# Fitting an antibody to a bacterial ferredoxin

How can an antibody cover a surface where charged and oily groups sit side by side? Burying a hydrophobic side chain is usually favorable, but stripping water from its charged neighbor carries a cost. The target here, a bacterial 4Fe-4S ferredoxin iron-sulfur binding domain protein, poses this problem on a patch of short helices and cysteine-bearing loops.

Target sequence: MEEKVLVVKKGLCKGCEICVEFCPKDILDMKDGKVNVKNISACIQCNMCGKLCPDYAIGIRRNG

Starting antibody Fv: VH: QVQLVQSGAEVKKPGASVKVSCKAFGYTDTSPFLHWVRQAPGQGLEWVGWINLKSGNTRYAQKFQGRVTMTRDTSISTAYMELSRLRSDDTAVYYCARRDRDLRIRGFVYWGQGTMVTVSS VL: DIQMTQSPSSVSASVGDRVTIACQASQSVDDNLNWYQQRPGKAPQLLIYKASSLQSGVPSRFSGSGSGTDFTLTINSLQPEDFATYYCQQSFGLVSTFGGGTKLEIK

Here is the predicted structure of the unmutated complex.
Amino acid sequence: MEEKVLVVKKGLCKGCEICVEFCPKDILDMKDGKVNVKNISACIQCNMCGKLCPDYAIGIRRNG
Amino acid sequence: QVQLVQSGAEVKKPGASVKVSCKAFGYTDTSPFLHWVRQAPGQGLEWVGWINLKSGNTRYAQKFQGRVTMTRDTSISTAYMELSRLRSDDTAVYYCARRDRDLRIRGFVYWGQGTMVTVSS
Amino acid sequence: DIQMTQSPSSVSASVGDRVTIACQASQSVDDNLNWYQQRPGKAPQLLIYKASSLQSGVPSRFSGSGSGTDFTLTINSLQPEDFATYYCQQSFGLVSTFGGGTKLEIK
């Protein structure tokens, strides 16, 4: 069984805020100019953030 | 705490282009997305698209693809919407709009005063 | 794109009346539904966000409900300043759309 997790690579984030703007569960915000996860427990693993991020800084990944 | 001031009314002939500006005053601690919404006389609101003021990325309503271009000049806190190949049914008031920084508020809190664009022969 | 259908297109009512305005989305927008008031000659003003949350400064006689595809705006005990046009707007995803509007007129 594949485990999926939300991964944030802040070093790749350029601060465009697209993922924050369009997260359907409103679990993301900005901290120090980079995307920040403020409520991981509300994440529904939809990968909207991963589909939209042009810099591949955030998204749902398979653990393994 | 943000005020959006738009350029003045425009009168254009069919086939021409128009470029409307929207300048931000005051604190700009808002979402980086600036939206354009138009309203033909006596008609409802119509979303045109957005520009991300940080990246320059845009998204347009399908109806306007190929005719609208949104740009910005961050040095003067100004966004632009250019609509080409104008026709009489493009006659409308064009608004710029932005949401608040509070991510729970997904509606547009800040609106420009509107720019009347009249397209007539 | 998600189509928003608003009904009725107009309604006549008296001061003190209760009015309900409906908005239906062509597919689920979860709770990403906003309501605006627009007075003649003015830009729209946000009333309700996230289906049911009142924007700051909006009187408590306004309320919103619904989720998914079916939403309502209710105005209790109409006041003279409430005669305006009301719009719903979905803010789900990258593309936003407005309903066609409901004009609230004095009877």

Heavy-chain residues carry the prefix H:, light-chain residues carry L:, and target residues have no prefix. Numbering runs sequentially along each chain. Each mutant is compared with the working design, the best one so far. However believable they seem, all structures and binding effects here are computed rather than measured.

## 1. H:R99H

H:R99, in CDR-H3, rests against the target's helical E21 and forms a salt bridge with it. What happens with histidine here?

Prediction: The mutant comes out behind and is set aside. It has no reliable pose, so its contacts are unknown. Histidine is shorter than arginine and mostly uncharged, which probably makes it a poorer partner for glutamate.

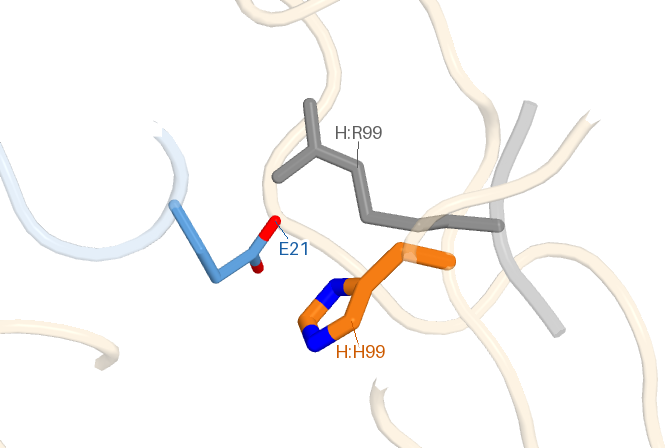
H:R99H beside E21, with the old side chain in gray, the new one in orange and the target in blue. Here and below, any dashes link polar atoms that lie close in one sampled model; the discussion ignores those that don't recur across predictions.

## 2. H:K54M and L:F92Y

H:K54 in CDR-H2 forms a salt bridge with E17, while L:F92 in CDR-L3 only grazes P24. How does the design respond when the first loses its charge and the second gains a hydroxyl?

Prediction: Computed binding goes down, and neither mutation is kept. The mutant cannot be placed with confidence. Methionine cannot form a salt bridge, a plausible cost, but the tyrosine may share the blame.

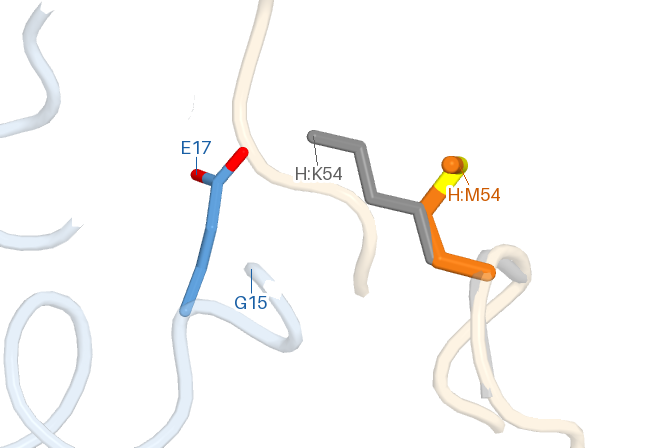
H:K54M near G15 and E17, with the mutant laid onto the earlier design's pose.

## 3. H:H35L and L:L94D

H:H35 in CDR-H1 just brushes E21, and L:L94 in CDR-L3 lies against the helical residues F22 and L52. What follows from leucine at the first position and aspartate at the second?

Prediction: The pair comes out ahead and becomes the working design. H:L35 makes no lasting target contact, while L:D94 still lies against F22 and L52. Elsewhere, H:W50 now meets I18, and L:N32 settles against P24 and hydrogen-bonds to its backbone. A small shift in fit may account for the gain, though this mutant alone cannot tell us which mutation is responsible.

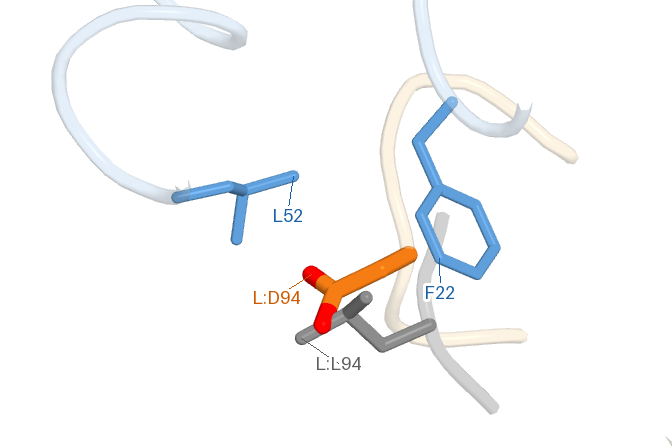
L:L94D beside the target's F22 and L52.

## 4. H:R104K and L:D94R

H:R104 in CDR-H3 has only a glancing contact with D26, and L:D94 touches F22 and L52. What if one keeps its charge as lysine and the other reverses it as arginine?

Prediction: Predicted affinity falls sharply, so the working design stands. No trustworthy pose emerges. A long, positive side chain at L:94 is the more drastic change and the likelier cause, but the two effects are not separated.

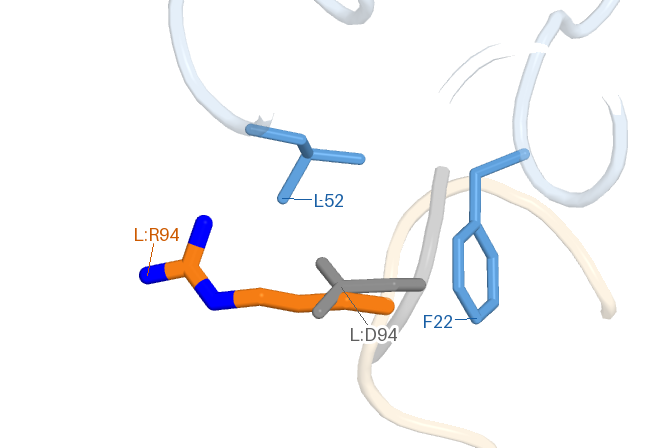
L:D94R with the target's F22 and L52.

## 5. L:F92Y

In the working design, L:F92 nestles against P24, I44 and M48. What does tyrosine do here on its own?

Prediction: The mutation is predicted to be harmful and is dropped. Tyrosine holds on to P24 but loses I44 and M48. Its hydroxyl may be awkward to accommodate on this nonpolar patch, at least in the present design.

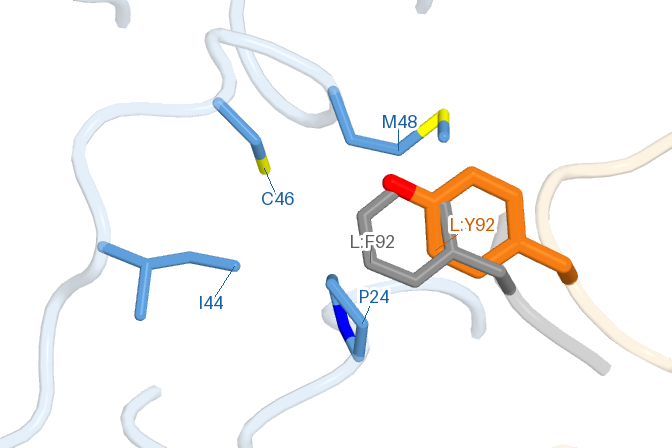
L:F92Y among the target's P24, I44, C46 and M48.

## 6. H:S31N and H:F33N

In CDR-H1, H:S31 hydrogen-bonds to E21, and the ring of H:F33 spans E17, I18, E21 and F22. How does asparagine fare at both positions?

Prediction: Computed binding is about level, and the pair is not adopted. H:N31 preserves the hydrogen bond, while H:N33 reaches only E21 and F22. Meanwhile H:N52 meets I18, H:K54 meets C16, and H:R106 forms a salt bridge with D26. These additions may offset the loss of the ring.

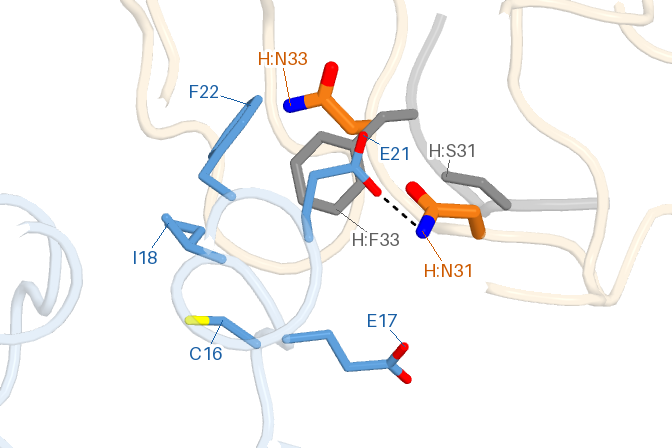
H:F33N and H:S31N near C16, E17, I18, E21 and F22.

## 7. H:L103R

H:L103 in CDR-H3 leans on V20 and E21. What is the effect of exchanging it for arginine?

Prediction: Predicted affinity rises, and H:L103R joins the working design. The arginine forms salt bridges with E17 and E21 while still touching V20. It probably suits this mixed surface because its hydrocarbon stem can stand in for leucine while its positive tip pairs with the glutamates.

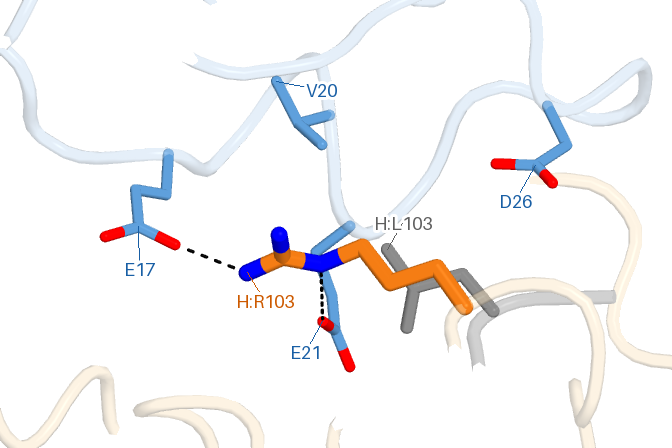
H:L103R with the target's E17, V20, E21 and D26.

## 8. H:L35H

H:L35 has no stable contact with the target. Does it matter if the original histidine returns?

Prediction: Computed binding goes up, and histidine is carried forward. It now sits against F22, where its flat ring may fit better than a branched leucine. This suggests that L:L94D supplied the benefit in mutant 3, although H:R103 has since changed the surroundings.

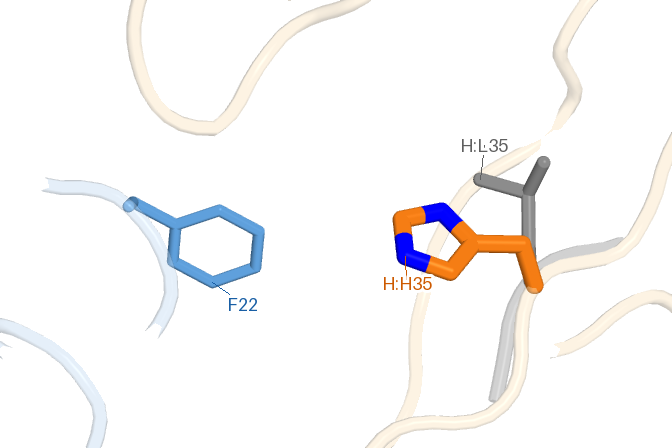
H:L35H next to the target's F22.

## 9. L:G93W

L:G93 in CDR-L3 lies at the very edge of contact with F22, P24 and M48. What happens when the smallest residue becomes the largest?

Prediction: Tryptophan comes out behind, so glycine stays. The new ring touches M48, but H:H35 loses F22, H:N57 loses I18, and L:F92 loses I44. The added bulk seems to displace neighboring contacts, and the loop may also need glycine's flexibility.

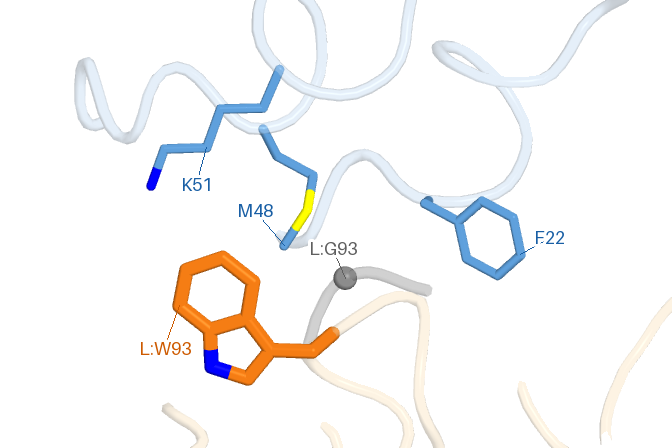
L:G93W near the target's F22, M48 and K51.

## 10. H:H35E and L:D31F

H:H35 rests on F22, while L:D31 in CDR-L1 hardly reaches P24. How do glutamate and phenylalanine, respectively, compare?

Prediction: Together they are predicted to be harmful, and both are discarded. H:E35 only skims F22, and L:F31 finds no persistent contact. H:R99 loses its hydrogen bond to the E21 backbone, and L:N32 no longer rests on P24. An acid so near F22 and E21 may be unwelcome, but either mutation could contribute.

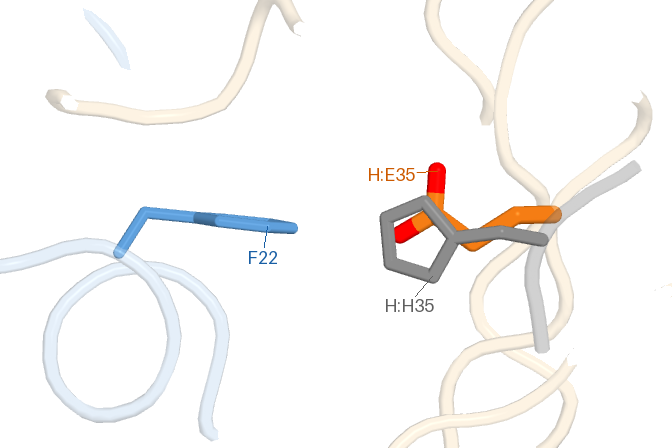
H:H35E beside the target's F22.

## 11. L:F92Y

L:F92 still touches P24, I44 and M48, but the working design now includes H:R103 and H:H35. How does tyrosine fare in this setting?

Prediction: This time it is predicted to be harmless, though without a gain, and phenylalanine remains. Tyrosine keeps P24 and M48 and gives up I44, while H:H35 loses F22. Retaining M48 may explain the milder result than in mutant 5. The cost of a mutation can depend on the rest of the design.

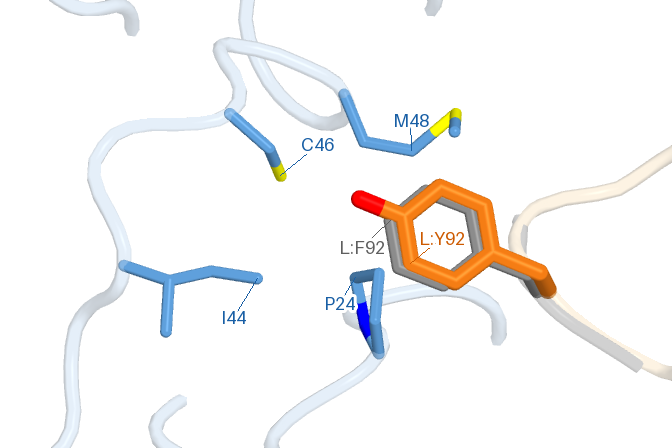
L:F92Y with the target's P24, I44, C46 and M48.

## 12. H:S31K

H:S31 offers E21 a hydrogen bond. What changes with a positively charged lysine in its place?

Prediction: Predicted affinity holds about steady, and serine is retained. Lysine forms a salt bridge with E21. That glutamate already pairs with H:R99 and H:R103, so further positive charge may add little.

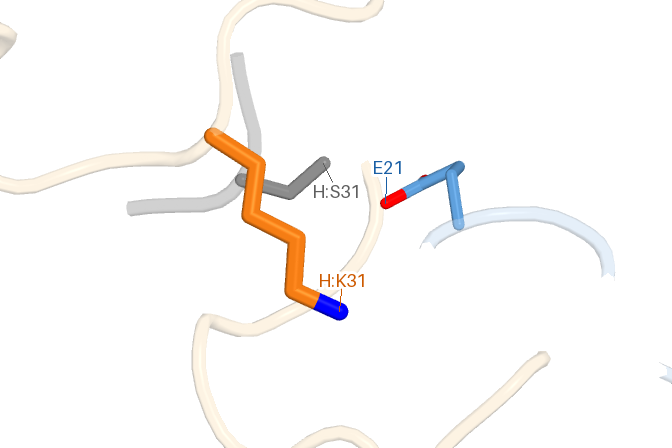
H:S31K next to the target's E21.

## 13. H:R99Y

H:R99 now lies along E21, forming a salt bridge with its side chain and a hydrogen bond with its backbone. What does an aromatic tyrosine do here?

Prediction: Computed binding goes down steeply, and the mutant is rejected. Tyrosine contacts F22 instead of E21. H:R103 also loses its salt bridges with E17 and E21 and its contact with V20. The large penalty probably reflects both the missing charge and the disturbance further along CDR-H3.

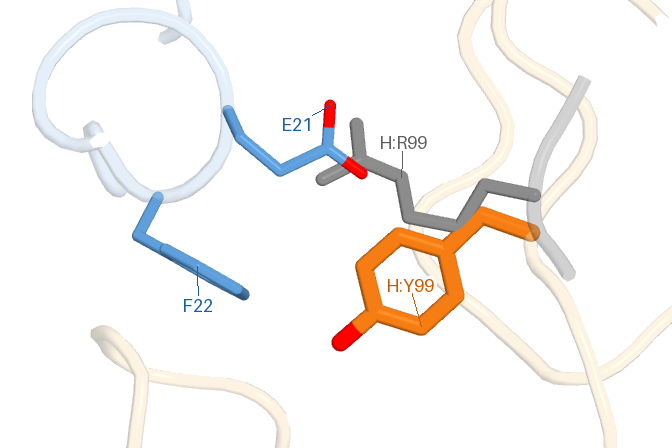
H:R99Y near the target's E21 and F22.

## 14. H:W50I

H:W50 in CDR-H2 covers I18 and F22. How does isoleucine, smaller but still hydrophobic, compare?

Prediction: It comes out far behind, and tryptophan stays. Isoleucine touches only F22. Both H:F33 and H:H35 lose F22, and H:N57 loses I18. New contacts appear without making up the difference: H:H35 hydrogen-bonds to E21, H:R59 meets L52, and L:D94 meets M48. The broad indole ring likely both covers the hydrophobic patch and supports its neighbors.

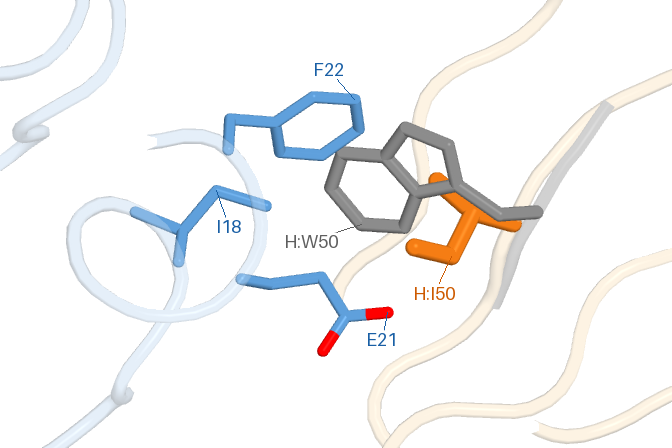
H:W50I with the target's I18, E21 and F22.

## 15. L:D94E

L:D94 sits against F22 and L52. What is the effect of keeping its charge and adding one methylene group?

Prediction: Predicted affinity falls, so aspartate is kept. Glutamate touches the same residues, but H:H35 loses F22 and L:F92 loses I44. Given the leucine and arginine results, a compact side chain may fit best here. The contacts do not explain why an acid should suit these nonpolar neighbors.

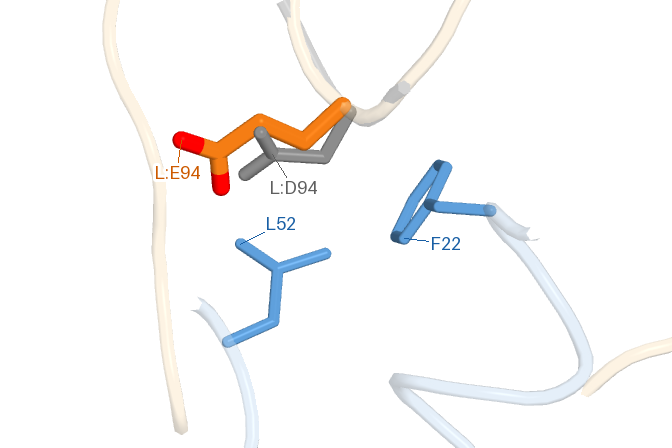
L:D94E beside the target's F22 and L52.

## 16. H:R99T

H:R99 engages both the side chain and the backbone of E21. What happens with a small, polar threonine?

Prediction: The mutation is predicted to be harmful, and arginine remains. Threonine hydrogen-bonds to E21, but the salt bridge is gone, H:S31 loses its own bond to E21, and H:H35 loses F22. Histidine, tyrosine and threonine all trail arginine, which suggests that this position rewards long reach combined with positive charge.

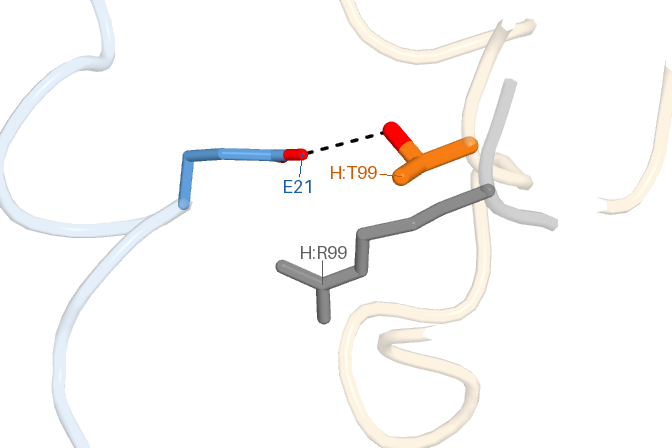
H:R99T next to the target's E21.

## What this target wants from a binder

The best design overall is mutant 8: VH: QVQLVQSGAEVKKPGASVKVSCKAFGYTDTSPFLHWVRQAPGQGLEWVGWINLKSGNTRYAQKFQGRVTMTRDTSISTAYMELSRLRSDDTAVYYCARRDRDRRIRGFVYWGQGTMVTVSS VL: DIQMTQSPSSVSASVGDRVTIACQASQSVDDNLNWYQQRPGKAPQLLIYKASSLQSGVPSRFSGSGSGTDFTLTINSLQPEDFATYYCQQSFGDVSTFGGGTKLEIK

It differs from the start by H:L103R and L:L94D and comes out far ahead of it in the prediction. Confidence in its modelled interface is moderate.

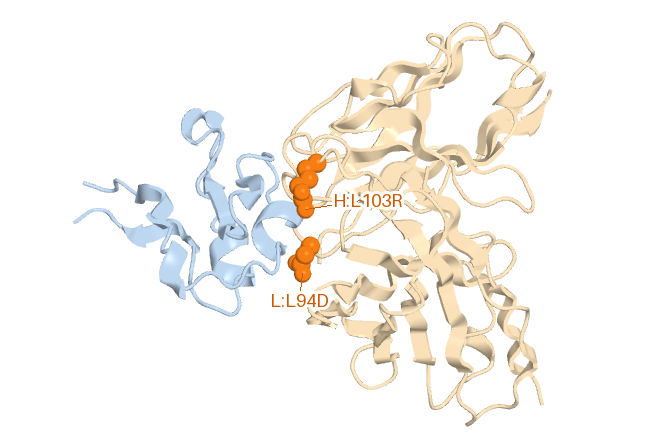
The whole final complex, with the target in pale blue, the binder in pale orange and the side chains that differ from the start as orange spheres.

The predictions favor long, positive side chains facing E17 and E21, above all arginine at H:99 and H:103. Lysine at H:54 also pairs with E17, though its contribution is never isolated. Extra positive charge at H:31 brings no clear gain.

Around I18 and F22, they favor tryptophan at H:50 and histidine at H:35. H:F33 covers the same area but appears more replaceable. In CDR-L3, the preferred pattern is phenylalanine at L:92 against P24, I44 and M48, glycine at L:93, and a short aspartate at L:94. Backbone hydrogen bonds from H:N52, H:R106 and L:N32, and a salt bridge from L:D30 to K25, add to the modelled interface, although no mutant tests them directly.

The predictions argue against replacing H:R99, shrinking H:W50, or putting larger side chains at L:93 and L:94. They favor mutations that preserve the surrounding fit, since a new contact can come at the expense of others nearby.